# Reviewing a minibinder for a Leminorella DUF1488 protein

The surface covered by this 90-residue minibinder lay on a DUF1488 domain-containing protein from Leminorella and took in strand residues, neighbouring loops and part of a helix. The binder met it with its second and third helices. All structures and binding effects described here were computed, not measured.

Target sequence: MNQAILFSEGERWDENYSGVYVVAFVSGFQINCCVTRRFLMQRFADAGDPESCLSLFKRHRWDLEEELVARIEDQDFNADGWIVI

Starting binder: NEEEEEEEEGGLSKEEREEKKQLIIEAMAPIVKILLEDPDLSPKIKEKLENAQNGLKIASSSSATLKQVRFITAYLINLLKQVEKELEQQ

Structure prediction before any mutation:
């Protein structure tokens, strides 16, 4: 029923989408994901510079990965083939 | 969600599921190969095509599910739209 979805450990800042980039592995297939500063600001209020966004991602990783999983399962790829929230 | 669960748990035998997976992979793989050889596509598109090719290789394993192959198909459909857009700009 559920596909195996795992995320990379090496999250980094992405300048293009202004957010925290991670790679999702969907049964080994790679999907580019980004959690934008806008999403983090709306959710946690502390988001500002890239370092604060990375910190928020690390602290709330489980919840943020759950959001990404939902979008991946909906196949909600943007025009670049990324999952961006 | 009766019809979608039917496909996942339906009356298809293991042999029938494997046949459907291979049919889909056989249809998609030549498309990716042709596009990888096209000199007019950007390196960014080529990277995505290489990812798709790797995904198809993974999906060709006997342990891959039909749902996994369908996911890669959705990725490829989105990528083909990107290819079309890039070629239209020439």
């Amino acid at each position: 029923m559920n596909q195996a979805i795992l995320f990379s450990e090496g999250e980094r800042w992405d300048e293009n989408y202004s957010g925290v980039y991670v790679v999702a592995f969907v049964s080994g297939f790679q999907i580019n994901c980004c959690v934008t500063r806008r999403f983090l600001m709306q959710r946690f209020a502390d988001a500002g510079d890239p370092e604060s966004c990375l910190s928020l991602f690390k602290r709330h990783r489980w919840d943020l990965e759950e959001e990404l999983v939902a979008r991946i399962e909906d196949q909600d790829f943007n025009a670049d083939g990324w999952i961006v929230i | 969600n009766e019809e979608e669960e039917e496909e996942e748990e339906g009356g298809l035998s293991k042999e029938e599921r494997e046949e459907k997976k291979q049919l889909i992979i056989e249809a998609m793989a030549p498309i990716v190969k042709i596009l990888l050889e096209d000199p007019d596509l950007s390196p960014k598109i080529k990277e995505k095509l290489e990812n798709a090719q790797n995904g198809l290789k993974i999906a060709s394993s006997s342990s891959a599910t039909l749902k996994q192959v369908r996911f890669i198909t959705a990725y490829l459909i989105n990528l083909l739209k990107q290819v079309e857009k890039e070629l239209e700009q020439q």

At the start, the binder's third helix lay across the target's Val26, Phe29, Ile31, Ile72 and Phe77, with hydrogen bonds to the loops around them.

## 1. p.Lys67Leu

The binder's Lys67, in helix 3, only grazed the target's Met1 and Gln3. Leucine there was predicted to destabilize the complex, and the starting design remained the running best. No reliable binding arrangement emerged, and such faint original contacts did not explain the loss.

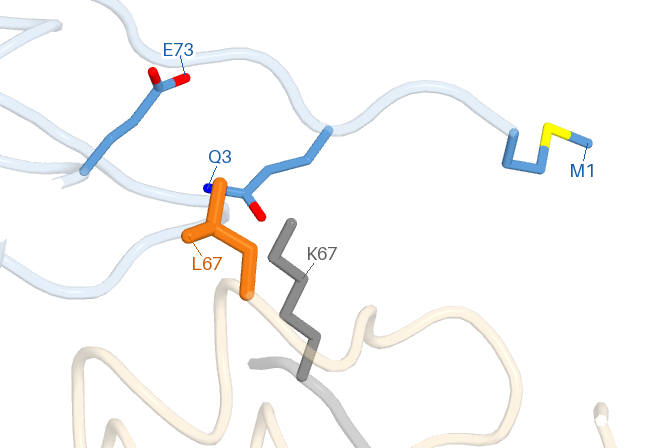
The p.Lys67Leu edit near target Met1, Gln3 and Glu73, with the old side chain gray, the new one orange and target residues blue. Each close-up shows one of several predicted models, with close polar atoms joined by dashes; a bond that most other predictions lack is treated as absent in the text.

## 2. p.Asn51Phe

In helix 2, the binder's Asn51 rested against target Phe29 and hydrogen-bonded to the backbone of target Gln30. Predicted affinity decreased sharply with phenylalanine. The binder could not be placed with confidence, probably because a bulky ring could neither supply that bond nor fit the amide's space.

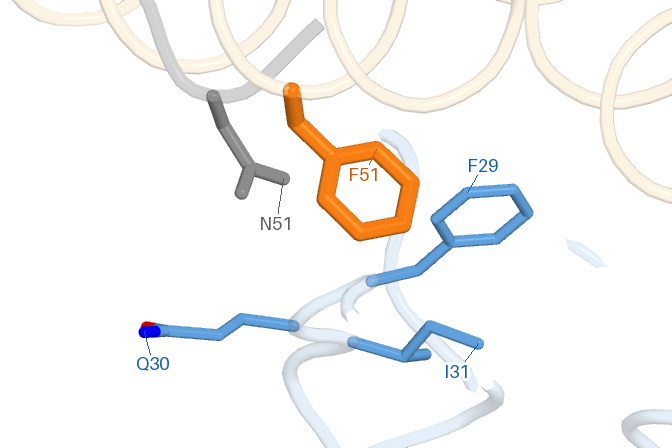
The p.Asn51Phe edit with target Phe29, Gln30 and Ile31.

## 3. p.Tyr75Met

The binder's Tyr75, in helix 3, lay against target Phe29, Ile31 and Phe77. Methionine was predicted to destabilize the complex. Its placement was uncertain, but a flexible chain may have been a poor substitute for a flat ring among aromatic neighbours.

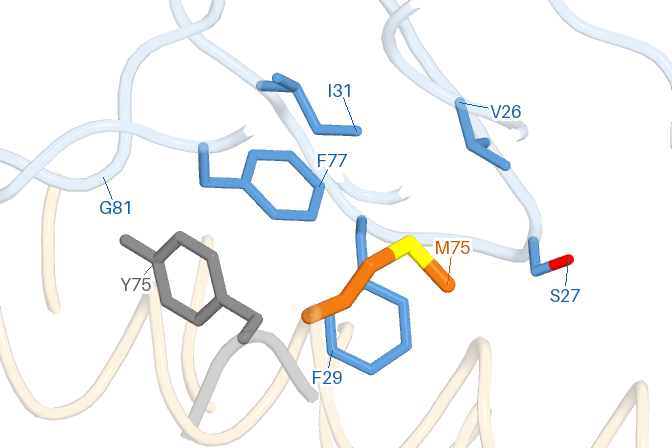
The p.Tyr75Met edit among target residues including Phe29, Ile31 and Phe77.

## 4. p.Lys48Tyr

From helix 2, the binder's Lys48 hydrogen-bonded to the backbone of target Asp80. With tyrosine, predicted affinity decreased. The model gave no dependable pose; the stiffer ring perhaps could not reach the backbone as lysine had.

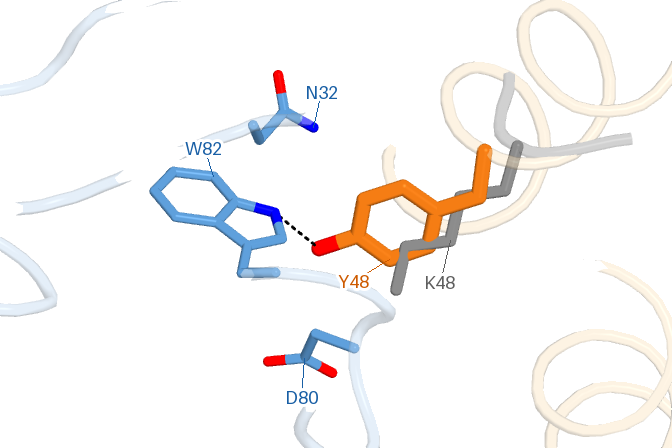
The p.Lys48Tyr edit with target Asn32, Asp80 and Trp82.

## 5. p.Glu8His

Glu8, in the binder's N-terminal loop, had no lasting contact with the target. Histidine left predicted affinity essentially unchanged and was not kept. It also stayed clear of the target, consistent with a position outside the interface.

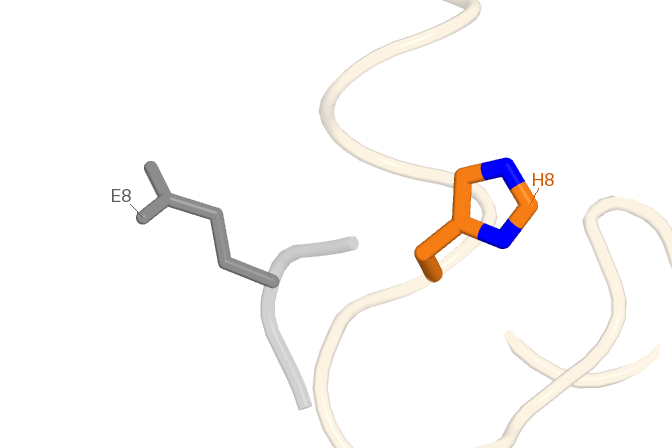
The p.Glu8His edit, with the old binder laid onto the new pose and no target residue close enough to draw.

## 6. p.Gly55Val

The binder's Gly55, in helix 2, just brushed target Phe29. Valine was predicted to destabilize the complex. No convincing pose was found. Glycine lets a helix approach its partner closely, so the branched side chain may have crowded Phe29.

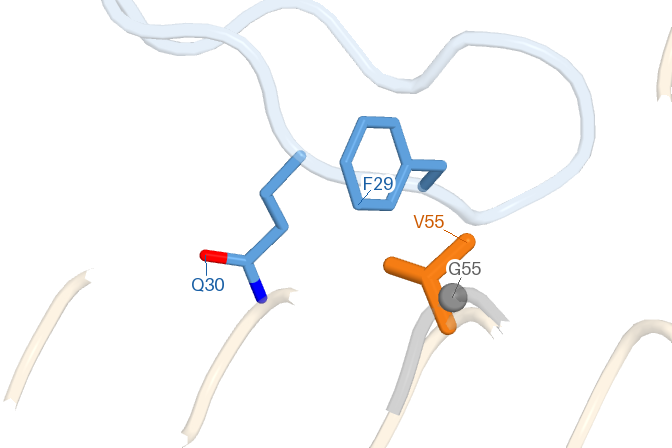
The p.Gly55Val edit near target Phe29 and Gln30, with the variant laid onto the earlier pose.

## 7. p.Ser61Glu

Ser61, at the end of the binder's helix 2, made no consistent target contact. Predicted affinity increased greatly with glutamate, and this design became the running best.

Glu61 did not engage the target either. Elsewhere, binder Asn51 gained packing against target Gln30, while binder Phe71 lost contact with target Gln75. These shifts hardly explained so large a gain, which may have arisen indirectly through the binder's own conformation.

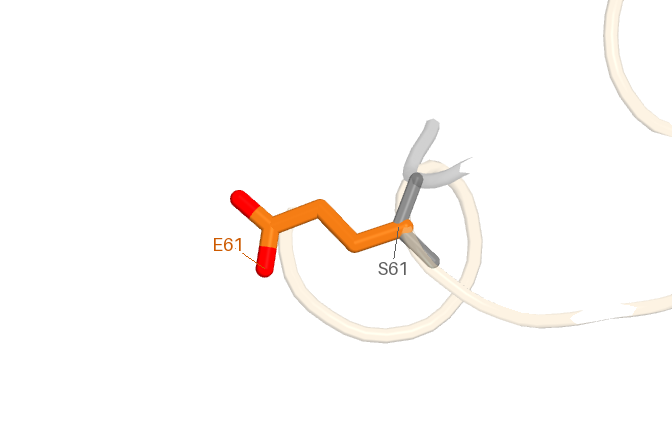
The p.Ser61Glu edit, with no target residue close enough to draw.

## 8. p.Lys67Leu on the Glu61 background

In the running best, the binder's Lys67 formed a salt bridge with target Glu73. Leucine was predicted to destabilize the complex severely. It only skimmed Glu73, and binder Asn51 and Tyr75 lost their packing on target Gln30 and Phe77, respectively. Both leucine designs suggested that a positive charge suited this position near the target's acidic side chain.

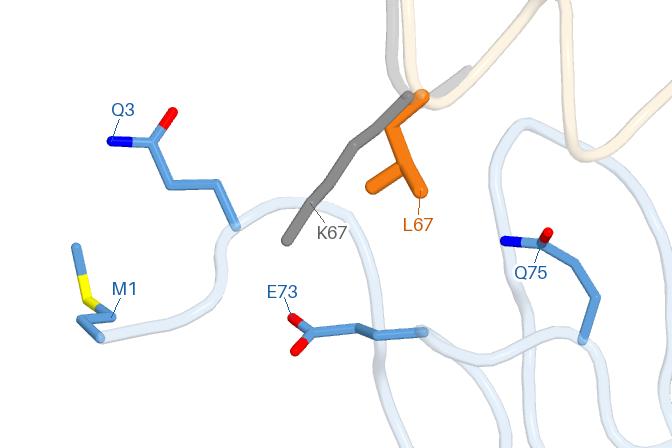
The p.Lys67Leu edit with target Met1, Gln3, Glu73 and Gln75.

## 9. p.Asn78Leu

The binder's Asn78, in helix 3, hydrogen-bonded to the backbone of the target's own Asn78. Leucine brought a large decrease in predicted affinity. With no trustworthy pose, it was unclear whether the missing bond or leucine's fit against the target loop was responsible.

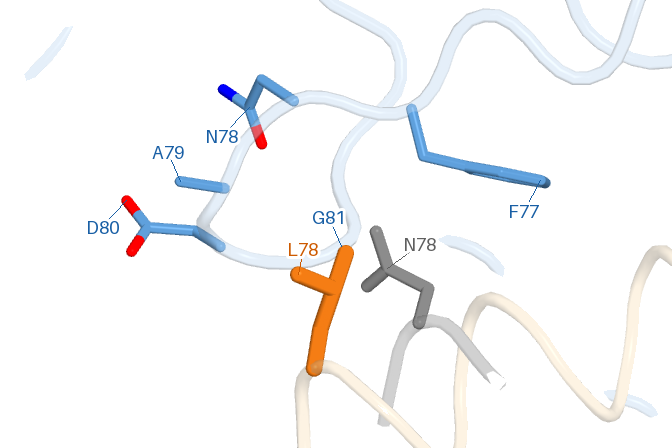
The p.Asn78Leu edit beside the target loop from Phe77 to Gly81.

## 10. p.Leu66His

Leu66, early in the binder's helix 3, had no persistent target contact. Histidine was predicted to destabilize the complex strongly. It made no steady contact either, so the interface offered no explanation. A more polar residue might have disturbed packing within the binder.

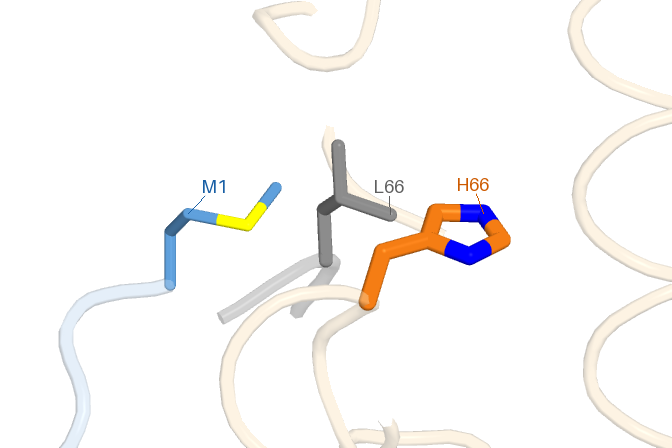
The p.Leu66His edit near target Met1.

## 11. p.Glu6Asp

Glu6, in the binder's N-terminal loop, formed no stable contact with the target. Predicted affinity decreased when it was shortened to aspartate. The charge was retained and Asp6 was equally disengaged, leaving the result unexplained.

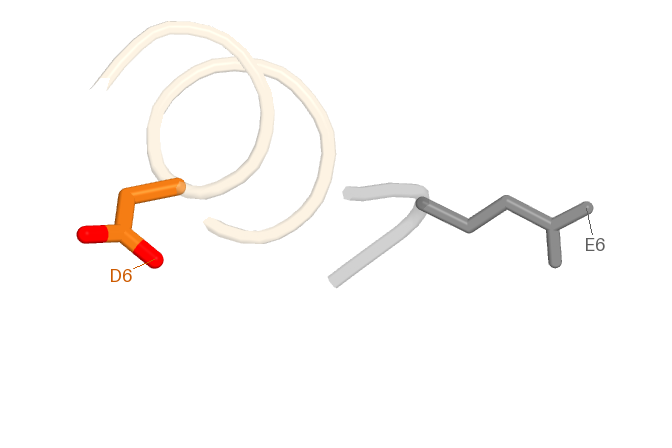
The p.Glu6Asp edit, with the old binder laid onto the new pose and no target residue near enough to show.

## 12. p.Phe71Ile

The binder's Phe71, in helix 3, spread across target Val26, Phe29, Ile31, Ile72 and Phe77. Isoleucine was predicted to stabilize the complex, and the edit joined the running best.

Ile71 packed only against target Ile72, and binder Tyr75 lost contact with target Ile31. However, binder Lys67, Gln68 and Ala74 gained packing against target Glu73, Val26 and Phe77, respectively. The smaller hydrophobic residue may have let the rest of the helix settle closer.

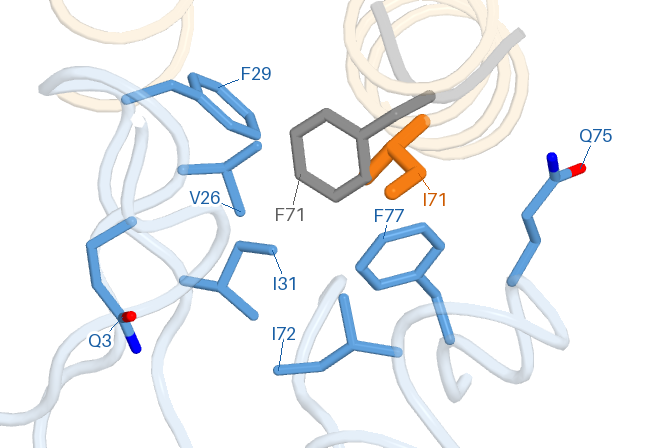
The p.Phe71Ile edit among target residues including Val26, Phe29, Ile31, Ile72 and Phe77.

## 13. p.Lys48Ser, p.Ile58Leu, p.Tyr75Lys and p.Asn78Asp

The binder's Lys48 and Asn78 hydrogen-bonded to the backbone of target Asp80 and Asn78, respectively. Binder Ile58 leaned on target Ser27, and binder Tyr75 on target Phe29 and Phe77. With all four replaced, predicted affinity decreased steeply.

The pose became unreliable, and no single edit could be blamed. Possible causes included putting a charge on the aromatic patch and losing hydrogen-bond donors that reached the target backbone.

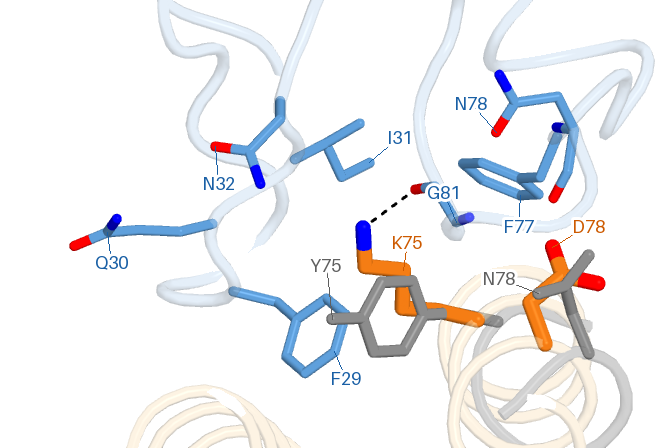
The p.Tyr75Lys and p.Asn78Asp edits with target residues including Phe29, Phe77 and Asn78.

## 14. p.Ala52Val

In helix 2, the binder's Ala52 made only glancing contact with target Phe29. Valine was predicted to stabilize the complex and was carried into the running best. Val52 packed against the Phe29 ring, and binder Tyr75 gained contact with target Gly81. The added methyl groups probably filled spare room beside the ring.

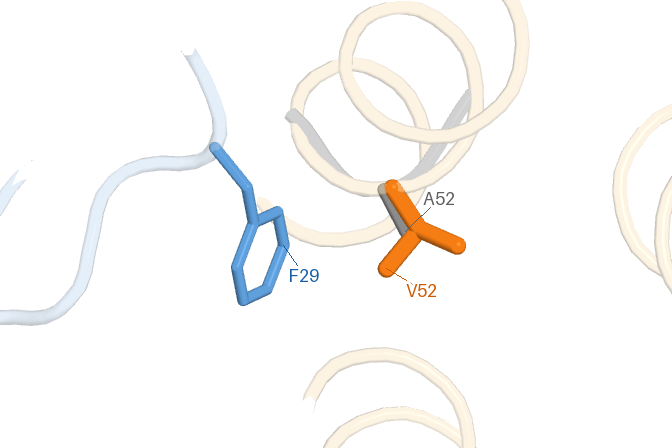
The p.Ala52Val edit beside target Phe29.

## 15. p.Ile71Asp

The binder's Ile71 sat against target Ile72. Aspartate was predicted to destabilize the complex heavily. No credible pose remained, likely because burying a carboxylate among hydrophobic side chains strips away its water without supplying polar partners.

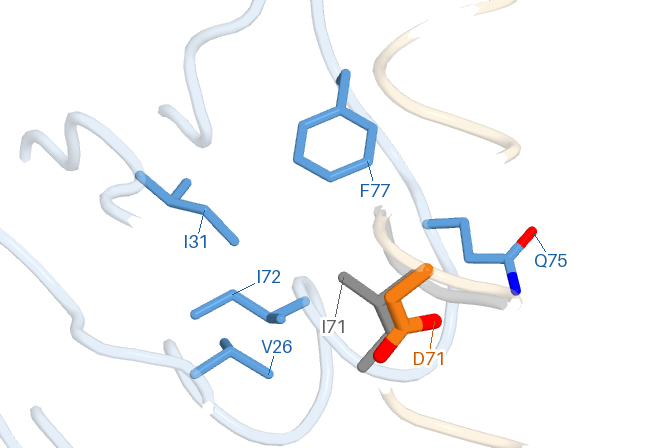
The p.Ile71Asp edit, with the variant laid onto the earlier pose, near target Val26, Ile31, Ile72, Gln75 and Phe77.

## 16. p.Asn54His, p.Ala59Ser, p.Gln68Ala and p.Asn78Val

In the binder's helix 2, Asn54 grazed target Gly28 and Ala59 had no steady contact. In helix 3, Gln68 packed against target Gln3 and Val26 and hydrogen-bonded to the Gln3 backbone, while Asn78 bonded to the backbone of target Asn78. Predicted affinity increased with the four edits together, making this design the running best.

His54 packed on target Gly28, Ser59 brushed target Ser27, Ala68 stayed against target Gln3, and Val78 met target Ala79. Binder Thr65 gained hydrogen bonds to target Gln3, and binder Ile58 packed on target Ser27. Binder Lys48 and Gln82 lost their contacts with target Asp80, as did binder Val52 with target Phe29.

The new contacts apparently outweighed those lost, though no edit could be credited alone. Valine's presence at 78 suggested that the backbone bond there was dispensable in this setting, and that leucine's shape may have been the earlier problem.

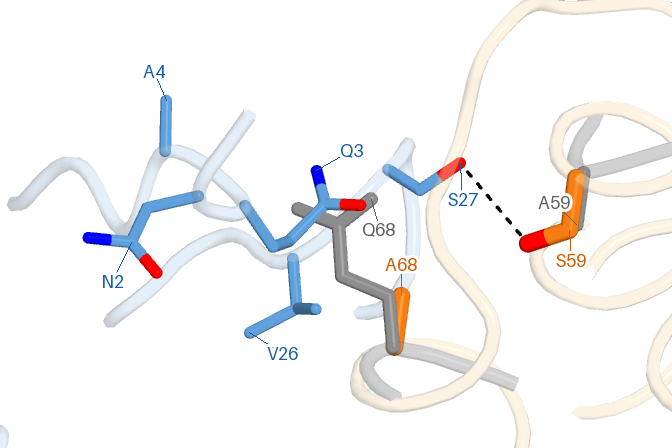
The p.Gln68Ala and p.Ala59Ser edits with target Asn2, Gln3, Ala4, Val26 and Ser27.

## The resulting binder

The design from the last set of edits was the best overall, with a confidently modelled interface and predicted affinity far above that of the start. It carried p.Ala52Val, p.Asn54His, p.Ala59Ser, p.Ser61Glu, p.Gln68Ala, p.Phe71Ile and p.Asn78Val.

Final binder: NEEEEEEEEGGLSKEEREEKKQLIIEAMAPIVKILLEDPDLSPKIKEKLENVQHGLKISSESSATLKAVRIITAYLIVLLKQVEKELEQQ

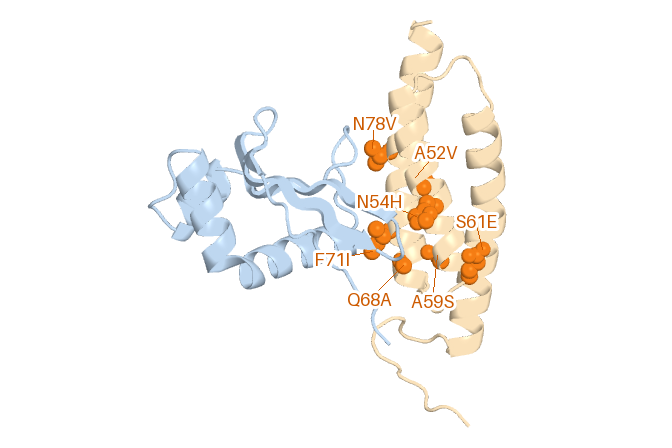
The final complex, with the target pale blue, the binder pale orange and side chains that differ from the start as orange spheres.

## What this target wants from a binder

The predictions favored hydrophobic cover over the target's Phe29, Ile72 and Phe77, supplied by binder positions 71, 72, 74 and 75. Isoleucine suited position 71 better than phenylalanine, and tyrosine suited 75 better than methionine. In helix 2, they favored valine at 52, although its contact did not persist, and glycine at 55.

Around that patch, the preferred binder residues were Asn51, bonding to the backbone of target Gln30, and Lys67, pairing with target Glu73. Binder Thr65 and Gln82 added hydrogen bonds to target Gln3 and Ala79, respectively, but were never varied. His54, Ser59, Ala68 and Val78 were supported only as a group. Away from direct contact, the predictions favored Glu61, Leu66 and Glu6 in the binder, for reasons the interface did not reveal.

They argued against a bulky ring at binder position 48 or 51, valine at 55, leucine at 67 or 78, and above all a negative charge at 71, within the hydrophobic patch.